# Fitting a nanobody to a nucleotidyltransferase domain-containing protein

The surface this nanobody covers is built from helices and an adjoining loop, with charged side chains set among patches of nonpolar surface. It belongs to the target, a nucleotidyltransferase domain-containing protein from a Gammaproteobacteria bacterium. Every structure and every shift in binding described here is computed, not measured.

Target sequence: MFSPYRRQLLARLLLRPDEQFHVRELARMTGISAGSLHRELKAMSESGLLLREKIGQQVFYRADTQCTIYAELAAIFRKTLGLAYLLRNALSGIAGKIQLAFVFGSMASGRQNPGSDIDVCVLGDVSLLEVVKALSTVQETLGREINPVVMTTRKFADQSAKQDRFVTRVASEPKVFVNGNEHDFAKLVEDRTTG

Starting nanobody, 125 residues: QVQLVESGGGSVQAGGSLRLSCAASGQSVIDYAWGWFRQAPGKEREGVAALDPIDGSTYYADSVKGRFTVSLDNAKNTVYLQMNSLKPEDTALYYCAASRSPKKSLLSPETYDYWGQGTQVTVSA

A model of the two together, with the target as the first chain:
């Protein structure tokens, strides 16, 4: 449902509703190409999620807080970011062994149902047991299952080079980062086409 | 409006560690960009570390990179500054700051609207 571009834009716009953003500022913040950015902003404005305002010669966008679904959508984004920070704190005792961690699947895409599992990928020199133990308190607190996928960055990169189904899926889908960021992820999977 | 209370300051020997806490009340820490600042006597307030929860970006002054780490705990509605390998030059009054609409660099004090009262960190040789 949410592309990586649309999720990045919506998180910024919906959770900072008191700000107006110029297109170039959004491009800098998100790393989205100008063409893709114009397309996404136009679609969101036409759907009523964003207000477009011209101030002098410049065009700005902001969330329309009077949009019927604004509060519900903003709450979804806030809850997923809050989840990411709960997971980060739970992993803090082993964070020195983690290069990347992110939420993926329905929770990251915004397609979650009540009772949806939380899918977390942890890339680092850590064991599945270490991760399960670290996350057990969060699982109990939330009353939801946490499904960790744990592997080394080397194994992940090897699977990416072989076009493994899981790695290909995760690369194309929205992610909510717990440790690291989209740039770090891109470096890990880059240069897959030279073979 | 958000109210901020710092704690965790104190005296420590060079090479030691401290963790500063900035407890927020009234509003969620997720809704704000966060900065840690410090001011030594006779000097201007300088940005030390910053965090934007929306994308997880962190920023550090060159003088503290690799030694300090900013983080937040959503369950406790608290922002932290972990300070390791402390040096006498780190002696200062430390402040946390929050902005709902960050318009400038997150290490610039002009970016922030809400400030704590500060907690003293003293590092002895």
């Amino acid at each position: 449902m949410f592309s990586p571009y649309r999720r990045q834009l919506l998180a910024r716009l919906l959770l900072r509703p008191d700000e107006q953003f110029h297109v170039r500022e959004l491009a800098r913040m998100t790393g989205i190409s100008a063409g893709s950015l114009h397309r996404e902003l136009k679609a969101m404005s036409e759907s009523g999620l964003l207000l477009r305002e011209k101030i002098g010669q410049q065009v700005f966008y902001r969330a329309d807080t009077q949009c019927t679904i604004y509060a519900e959508l903003a709450a979804i984004f806030r809850k997923t970011l809050g989840l990411a920070y709960l997971l980060r704190n739970a992993l803090s005792g082993i964070a020195g062994k983690i290069q990347l961690a992110f939420v993926f699947g329905s929770m990251a895409s915004g397609r979650q149902n009540p009772g949806s599992d939380i899918d977390v990928c942890v890339l680092g020199d850590v064991s599945l047991l270490e991760v399960v133990k670290a996350l057990s308190t969060v699982q109990e607190t939330l009353g939801r299952e946490i499904n960790p996928v744990v592997m080394t960055t080397r194994k992940f990169a090897d699977q990416s080079a072989k076009q493994d189904r899981f790695v290909t899926r995760v690369a194309s889908e929205p992610k909510v980062f717990v440790n690291g960021n989209e740039h770090d992820f891109a470096k890990l999977v880059e240069d897959r086409t030279t073979g | 409006q958000v109210q901020l209370v710092e704690s965790g300051g104190g005296s420590v020997q060079a090479g030691g560690s401290l963790r500063l806490s900035c407890a927020a009340s009234g509003q969620s820490v997720i809704d704000y960009a966060w900065g840690w600042f410090r001011q030594a006597p006779g000097k201007e307030r300088e940005g030390v570390a910053a965090l934007d929860p929306i994308d997880g970006s962190t920023y550090y002054a060159d003088s503290v990179k690799g030694r300090f780490t900013v983080s937040l705990d959503n369950a406790k509605n608290t922002v932290y500054l972990q300070m390791n390998s402390l040096k006498p030059e780190d002696t200062a009054l430390y402040y946390c700051a929050a902005s709902r609409s960050p318009k400038k660099s997150l290490l610039s004090p002009e970016t922030y609207d809400y400030w704590g009262q500060g907690t003293q960190v003293t590092v002895s040789a």

Residues are numbered sequentially along each chain, without an antibody numbering scheme.

At the start, the binder's CDR1 loop lies against target Arg78, Leu81, Gly82 and Tyr85. CDR2 meets target Arg12, Arg16 and their neighbours, while CDR3 reaches the target loop around Asp18. Each variant is made from, and compared with, the parent sequence, meaning the best design so far.

## CDR1 and the helix around target Arg78

The Ile30→Phe change is predicted to help binding. Binder Ile30 rests against target Arg78, Leu81, Gly82 and Tyr85, and the phenylalanine keeps those neighbours. Binder residues 30 and 32 also gain backbone hydrogen bonds to target Arg16. A glycine leaves a hollow on the face of a helix, so the larger ring may fill this space better and settle the loop. Phe30 is carried forward.

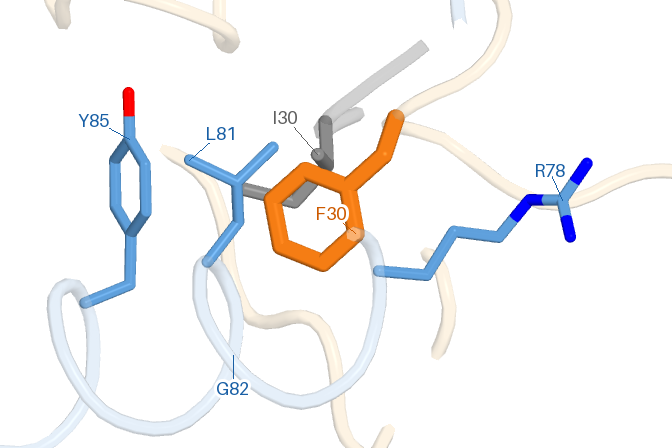
Ile30→Phe, with the old side chain in gray, the new one in orange, and target Arg78, Leu81, Gly82 and Tyr85 in blue. Each close-up shows one of several predicted models, with close polar atoms joined by dashes; the discussion ignores those that don't recur across predictions.

Checked in silico, Asp31→Leu looks like a severe downgrade. Binder Asp31 forms a salt bridge with target Arg78, whereas the leucine variant cannot be placed reliably on the target. Leucine is branched much like aspartate but has no charge, which suggests that the charge pairing helps anchor CDR1. Asp31 stays.

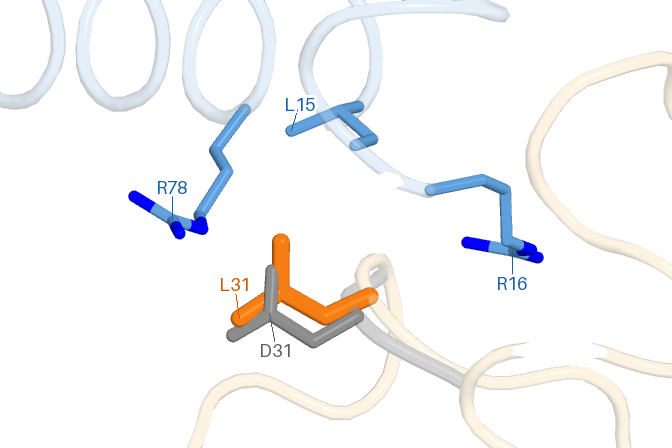
Asp31→Leu laid onto the parent's pose, with target Leu15, Arg16 and Arg78.

## The loops around target Arg12 and Arg16

The binder with Ile54→Leu and Lys103→Arg is expected to bind less avidly than the parent sequence. Like the isoleucine, Leu54 sits against target Ala11, Arg12, Leu15 and Arg16. Binder Lys103 only grazes target Glu19, while Arg103 makes a hydrogen bond to the backbone of target Gln20 and a salt bridge with Glu25. These contacts do not explain the decline, and neither change can be blamed alone. Both are dropped.

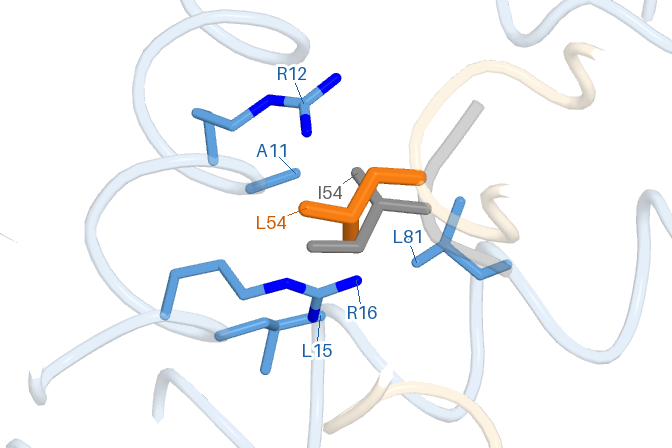
Ile54→Leu among target Ala11, Arg12, Leu15, Arg16 and Leu81.

Together, the Phe30→Asn and Asp55→Asn changes hurt predicted binding badly. In the parent, binder Phe30 covers the target patch around Leu81 and Tyr85, and binder Asp55 pairs with target Arg12. The variant has no dependable binding arrangement. It trades a broad nonpolar ring for a small polar group and also gives up a negative charge, so either loss could contribute. The parent sequence stands.

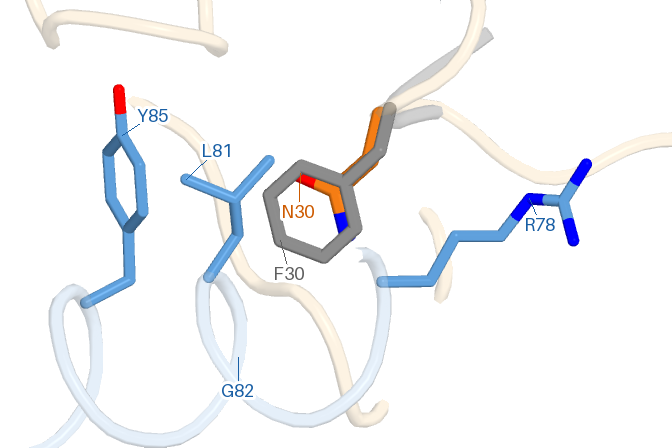
Phe30→Asn laid onto the parent's pose, with target Arg78, Leu81, Gly82 and Tyr85.

Modelled as a pair, Ser28→Gly and Ser101→Asn look like a major downgrade. Binder Ser28 brushes target Arg78 and binder Ser101 lies against target Glu19, but with both replaced the binder's placement becomes uncertain. Glycine may loosen CDR1, or the larger asparagine may fit poorly beside the target loop. This variant cannot separate those possibilities, and both serines remain.

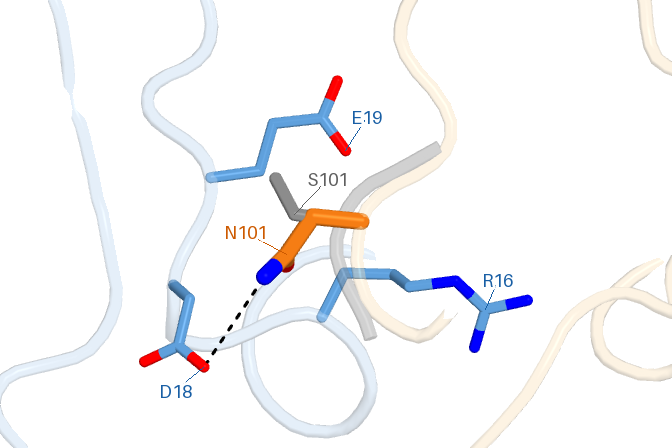
Ser101→Asn near target Arg16, Asp18 and Glu19.

With Asp55→Asn alone, the binder is predicted to hold the target less avidly than the parent sequence does. The salt bridge to target Arg12 dwindles to a glancing contact. Asparagine is almost the same size as aspartate, so the missing charge is the likely cost in this parent. Asp55 is retained.

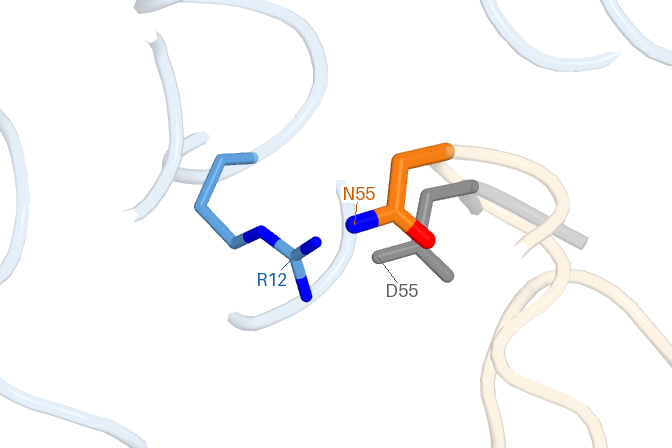
Asp55→Asn beside target Arg12.

The Ile54→Arg change sharply weakens computed binding. Binder Ile54 nestles among target Ala11, Arg12, Leu15 and Arg16, and the arginine variant yields no trustworthy complex. A long, positive side chain probably struggles here because it must fit against nonpolar surface flanked by the target's own positive charges. The change is discarded.

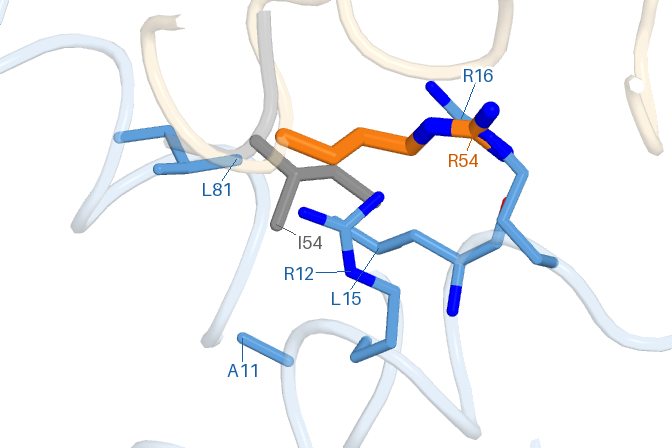
Ile54→Arg laid onto the parent's pose, with target Ala11, Arg12, Leu15, Arg16 and Leu81.

In silico, Tyr32→Phe with Pro102→Ser looks like an upgrade. Binder residue 32 keeps its backbone hydrogen bond to target Arg16, which needs no tyrosine hydroxyl. Where binder Pro102 only skims target Arg16 and Glu19, Ser102 hydrogen-bonds to Arg12 and Arg16 and makes a backbone hydrogen bond to Glu19. Nearby, binder Ser101 gains a hydrogen bond to target Glu19, and binder Lys103 settles against target Phe21.

Serine offers a hydroxyl and a backbone NH, both of which proline lacks. That is a plausible source of the gain, although neither change is tested alone. Both enter the parent sequence.

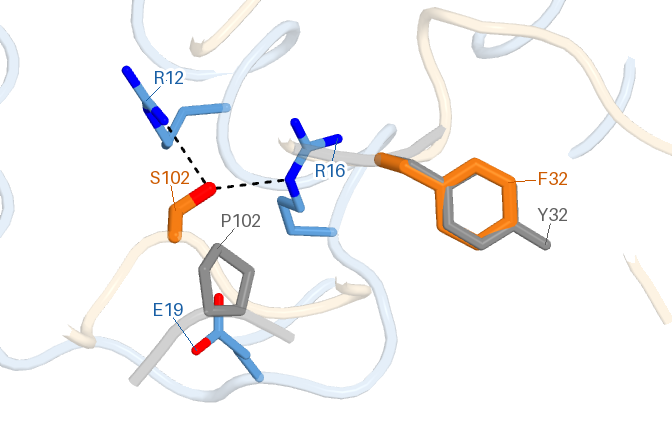
Pro102→Ser and Tyr32→Phe, with the old binder laid onto the new pose beside target Arg12, Arg16 and Glu19.

Made in this new background, the Asp55→Asn variant is expected to bind about as avidly as the parent sequence. Its salt bridge to target Arg12 again fades, and binder Asp52 loses its bridge to target Arg16. Meanwhile, binder Ser102 gains contact with target Phe21, and binder Lys103 with target Glu25. A better-engaged CDR3 may cushion a loss that mattered earlier, a reminder that a change's effect depends on its surroundings. The parent keeps Asp55.

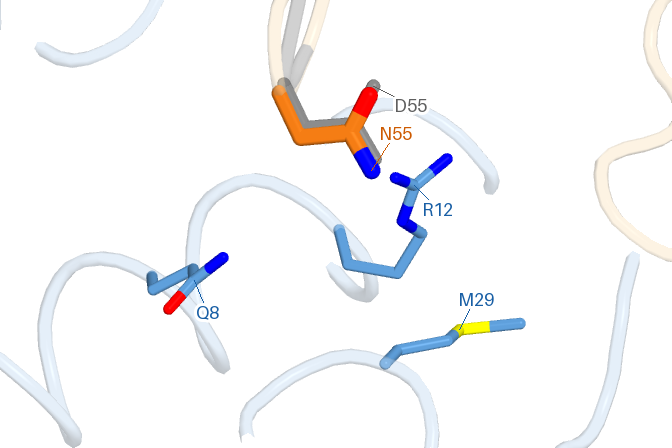
Asp55→Asn with target Gln8, Arg12 and Met29.

The combined Phe32→Arg and Ser102→Tyr changes are predicted to hurt binding greatly. The backbone hydrogen bonds at both positions survive, but Tyr102 merely leans on target Arg16, losing the serine's hydrogen bonds to Arg12 and Arg16. Packing is also lost between binder Pro53 and target Tyr85, and between binder Lys103 and target Phe21. The tyrosine may be too bulky, and Arg32 may bring unwelcome positive charge toward the target's arginines. Neither is kept.

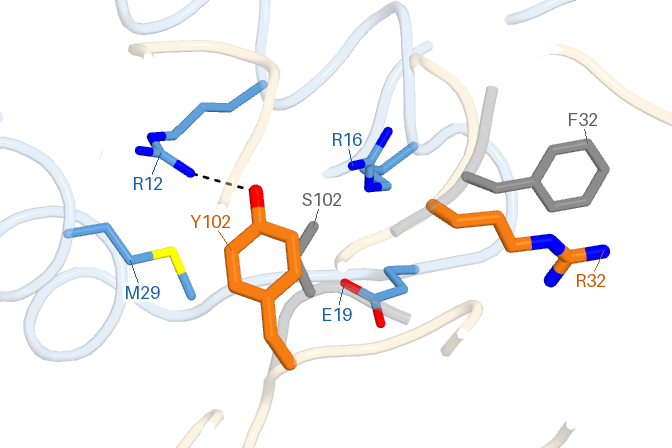
Ser102→Tyr and Phe32→Arg with target Arg12, Arg16, Glu19 and Met29.

Checked computationally, Ala33→Glu looks like an upgrade. Binder Ala33 scarcely reaches target Arg16, whereas the glutamate forms salt bridges with Arg12 and Arg16. Its length and negative charge appear well matched to this basic patch. Binder Asp52 gives up its own bridge to Arg16, so the new acid partly takes over an existing role. Binder Ser102 also gains contact with target Met29, and binder Lys103 with target Glu25. Glu33 is carried forward.

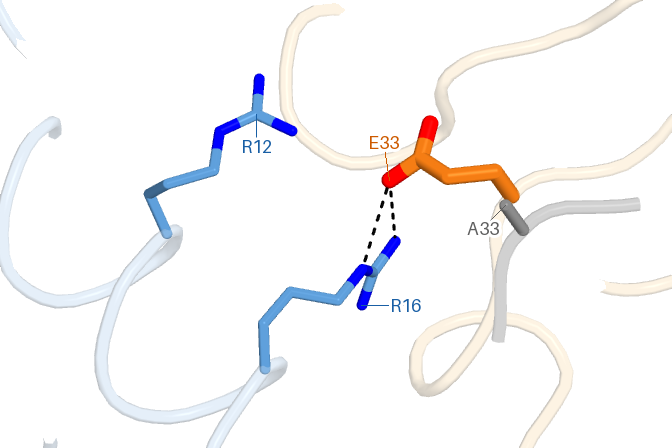
Ala33→Glu beside target Arg12 and Arg16.

## The contact face and its margins

With Asp31→Leu in the updated binder, predicted binding is far less avid than for the parent sequence. The salt bridge to target Arg78 is removed, and once more no reliable complex emerges. The added contacts around target Arg12 and Arg16 apparently cannot stand in for this anchor, so Asp31 stays.

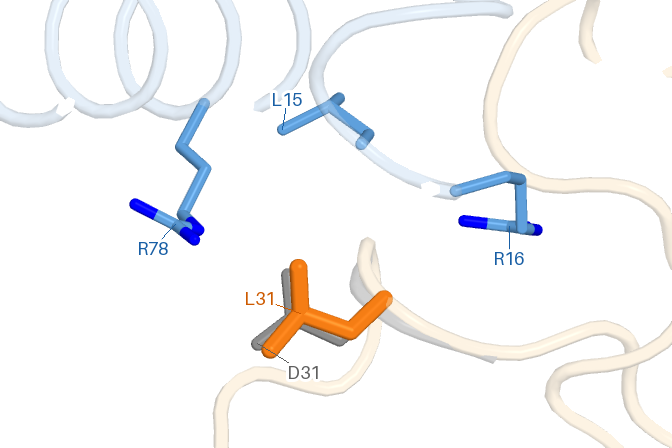
Asp31→Leu overlaid on the parent's pose, near target Leu15, Arg16 and Arg78.

The Asp113→Asn change is roughly neutral for modelled binding. Neither residue at this CDR3 position keeps a steady contact with the target. This suggests that the binder's acids matter through particular pairings more than through their contribution to overall charge. The change is not adopted.

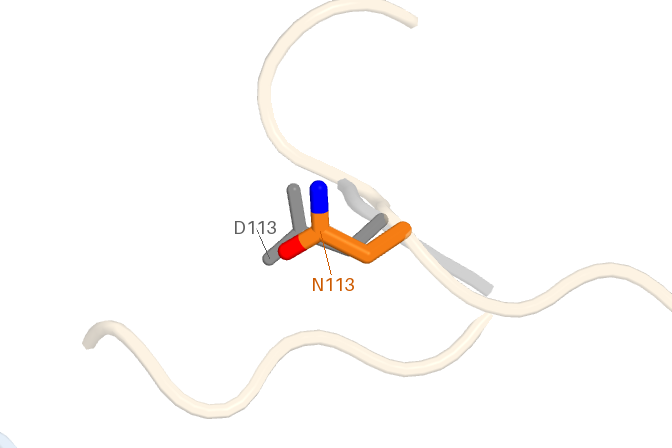
Asp113→Asn, with no target residue close enough to be drawn.

Tested in silico, Val29→Leu looks like a wash. Although binder position 29 adjoins Phe30, neither valine nor leucine makes lasting contact with the target. A modestly larger nonpolar side chain seems to be tolerated without adding anything to the interface. Val29 remains.

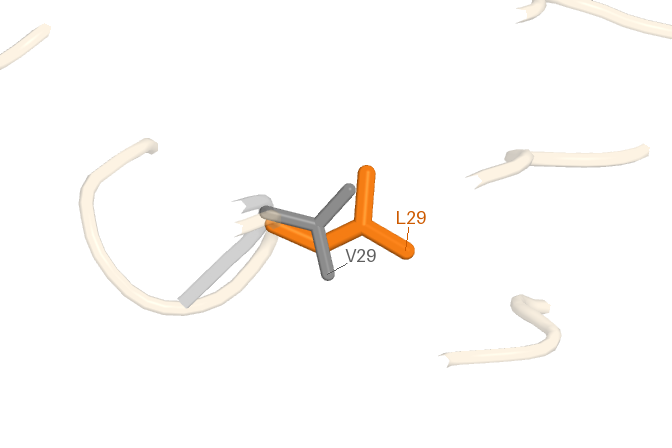
Val29→Leu, with no target residue near enough to show.

The binder with Ile54→Trp is expected to bind much less avidly than the parent sequence. Here binder Ile54 fits against target Ala11, Arg12 and Arg16, while the tryptophan variant finds no convincing position. The large indole ring probably exceeds the available room. Taken with the leucine and arginine variants, this points to a site where shape matters as well as hydrophobicity. Ile54 is kept.

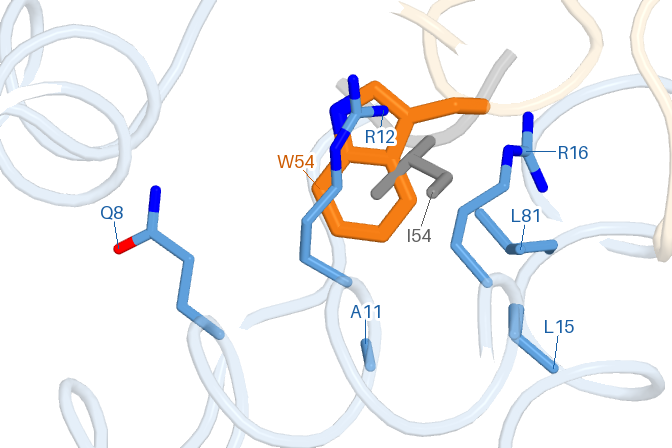
Ile54→Trp among target Gln8, Ala11, Arg12, Leu15, Arg16 and Leu81.

The Asp31→Leu and Thr111→Ser changes together do heavy damage to predicted binding. Binder Asp31 pairs with target Arg78, binder Thr111 has no stable partner on the target, and the variant's placement is unresolved. Because Asp31→Leu alone has a similar effect in this parent, the lost salt bridge is probably explanation enough. The pair is rejected.

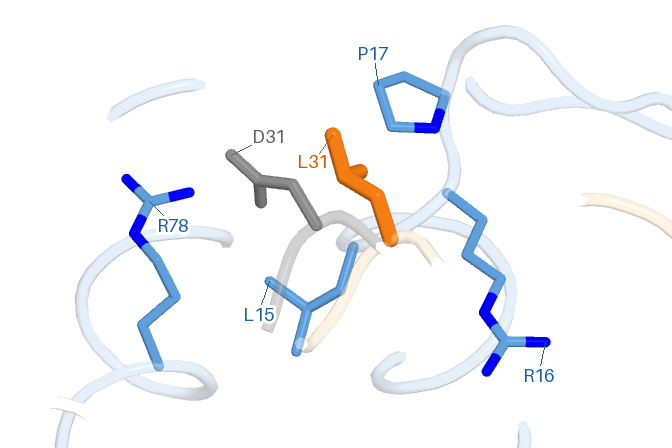
Asp31→Leu with target Leu15, Arg16, Pro17 and Arg78.

Modelled alone, Thr111→Ser looks like a wash. Neither side chain engages the target consistently, so removing a methyl group here seems to cost little. This supports assigning the preceding loss to Asp31→Leu. The parent sequence keeps Thr111.

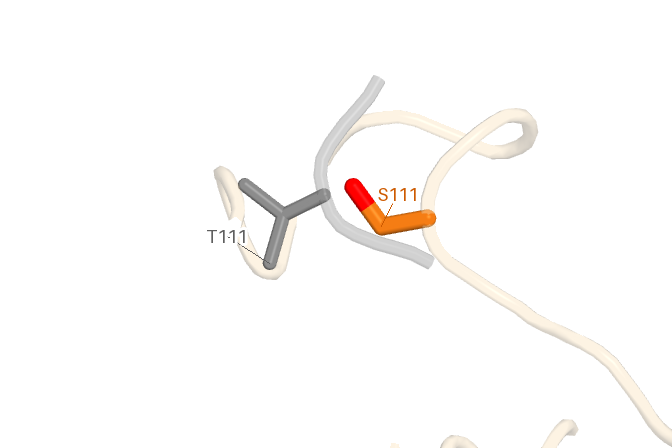
Thr111→Ser, with no target residue within drawing range.

## What the target surface asks of a binder

The best design overall carries Ile30→Phe, Tyr32→Phe, Ala33→Glu and Pro102→Ser. It is predicted to bind far better than the starting nanobody, and its interface is modelled with confidence.

Final sequence: QVQLVESGGGSVQAGGSLRLSCAASGQSVFDFEWGWFRQAPGKEREGVAALDPIDGSTYYADSVKGRFTVSLDNAKNTVYLQMNSLKPEDTALYYCAASRSSKKSLLSPETYDYWGQGTQVTVSA

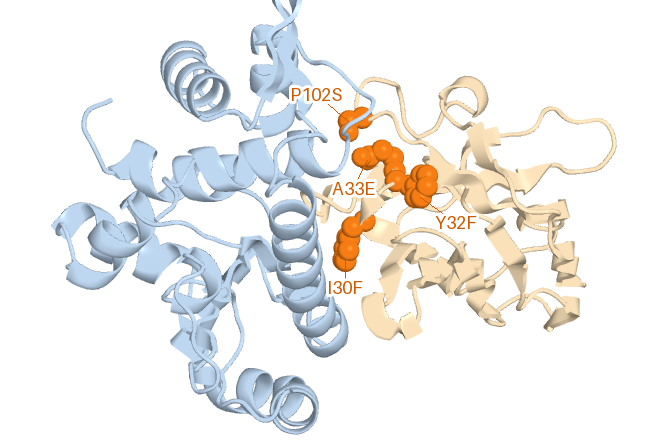
The whole final complex, with the target in pale blue, the binder in pale orange and the side chains that differ from the start as orange spheres.

The predictions favor acids placed directly against the target's arginines: binder Asp31 at Arg78, Glu33 at Arg12 and Arg16, and Asp52 and Asp55 at Arg12. Asp31 matters in every background tested, whereas the value of Asp55 depends on the rest of the binder.

They also favor nonpolar side chains sized to their sites, with an aromatic ring at binder position 30 over target Leu81, Gly82 and Tyr85, and a compact isoleucine at binder position 54. Binder Pro53 and framework Leu72 add contact with target Tyr85. In CDR3, the favored design has small hydrogen-bonding serines at 101 and 102, the latter introduced alongside Phe32. They are flanked by Arg100 and Lys103, which pair with target Asp18 and Glu25 respectively.

The predictions argue against making binder position 31 nonpolar and against putting bulk or positive charge at 54. Less certainly, since these changes come in pairs, they disfavor a small polar residue at 30 and a large ring at 102. Conservative changes away from the contact face, at binder positions 29, 111 and 113, offer no predicted gain.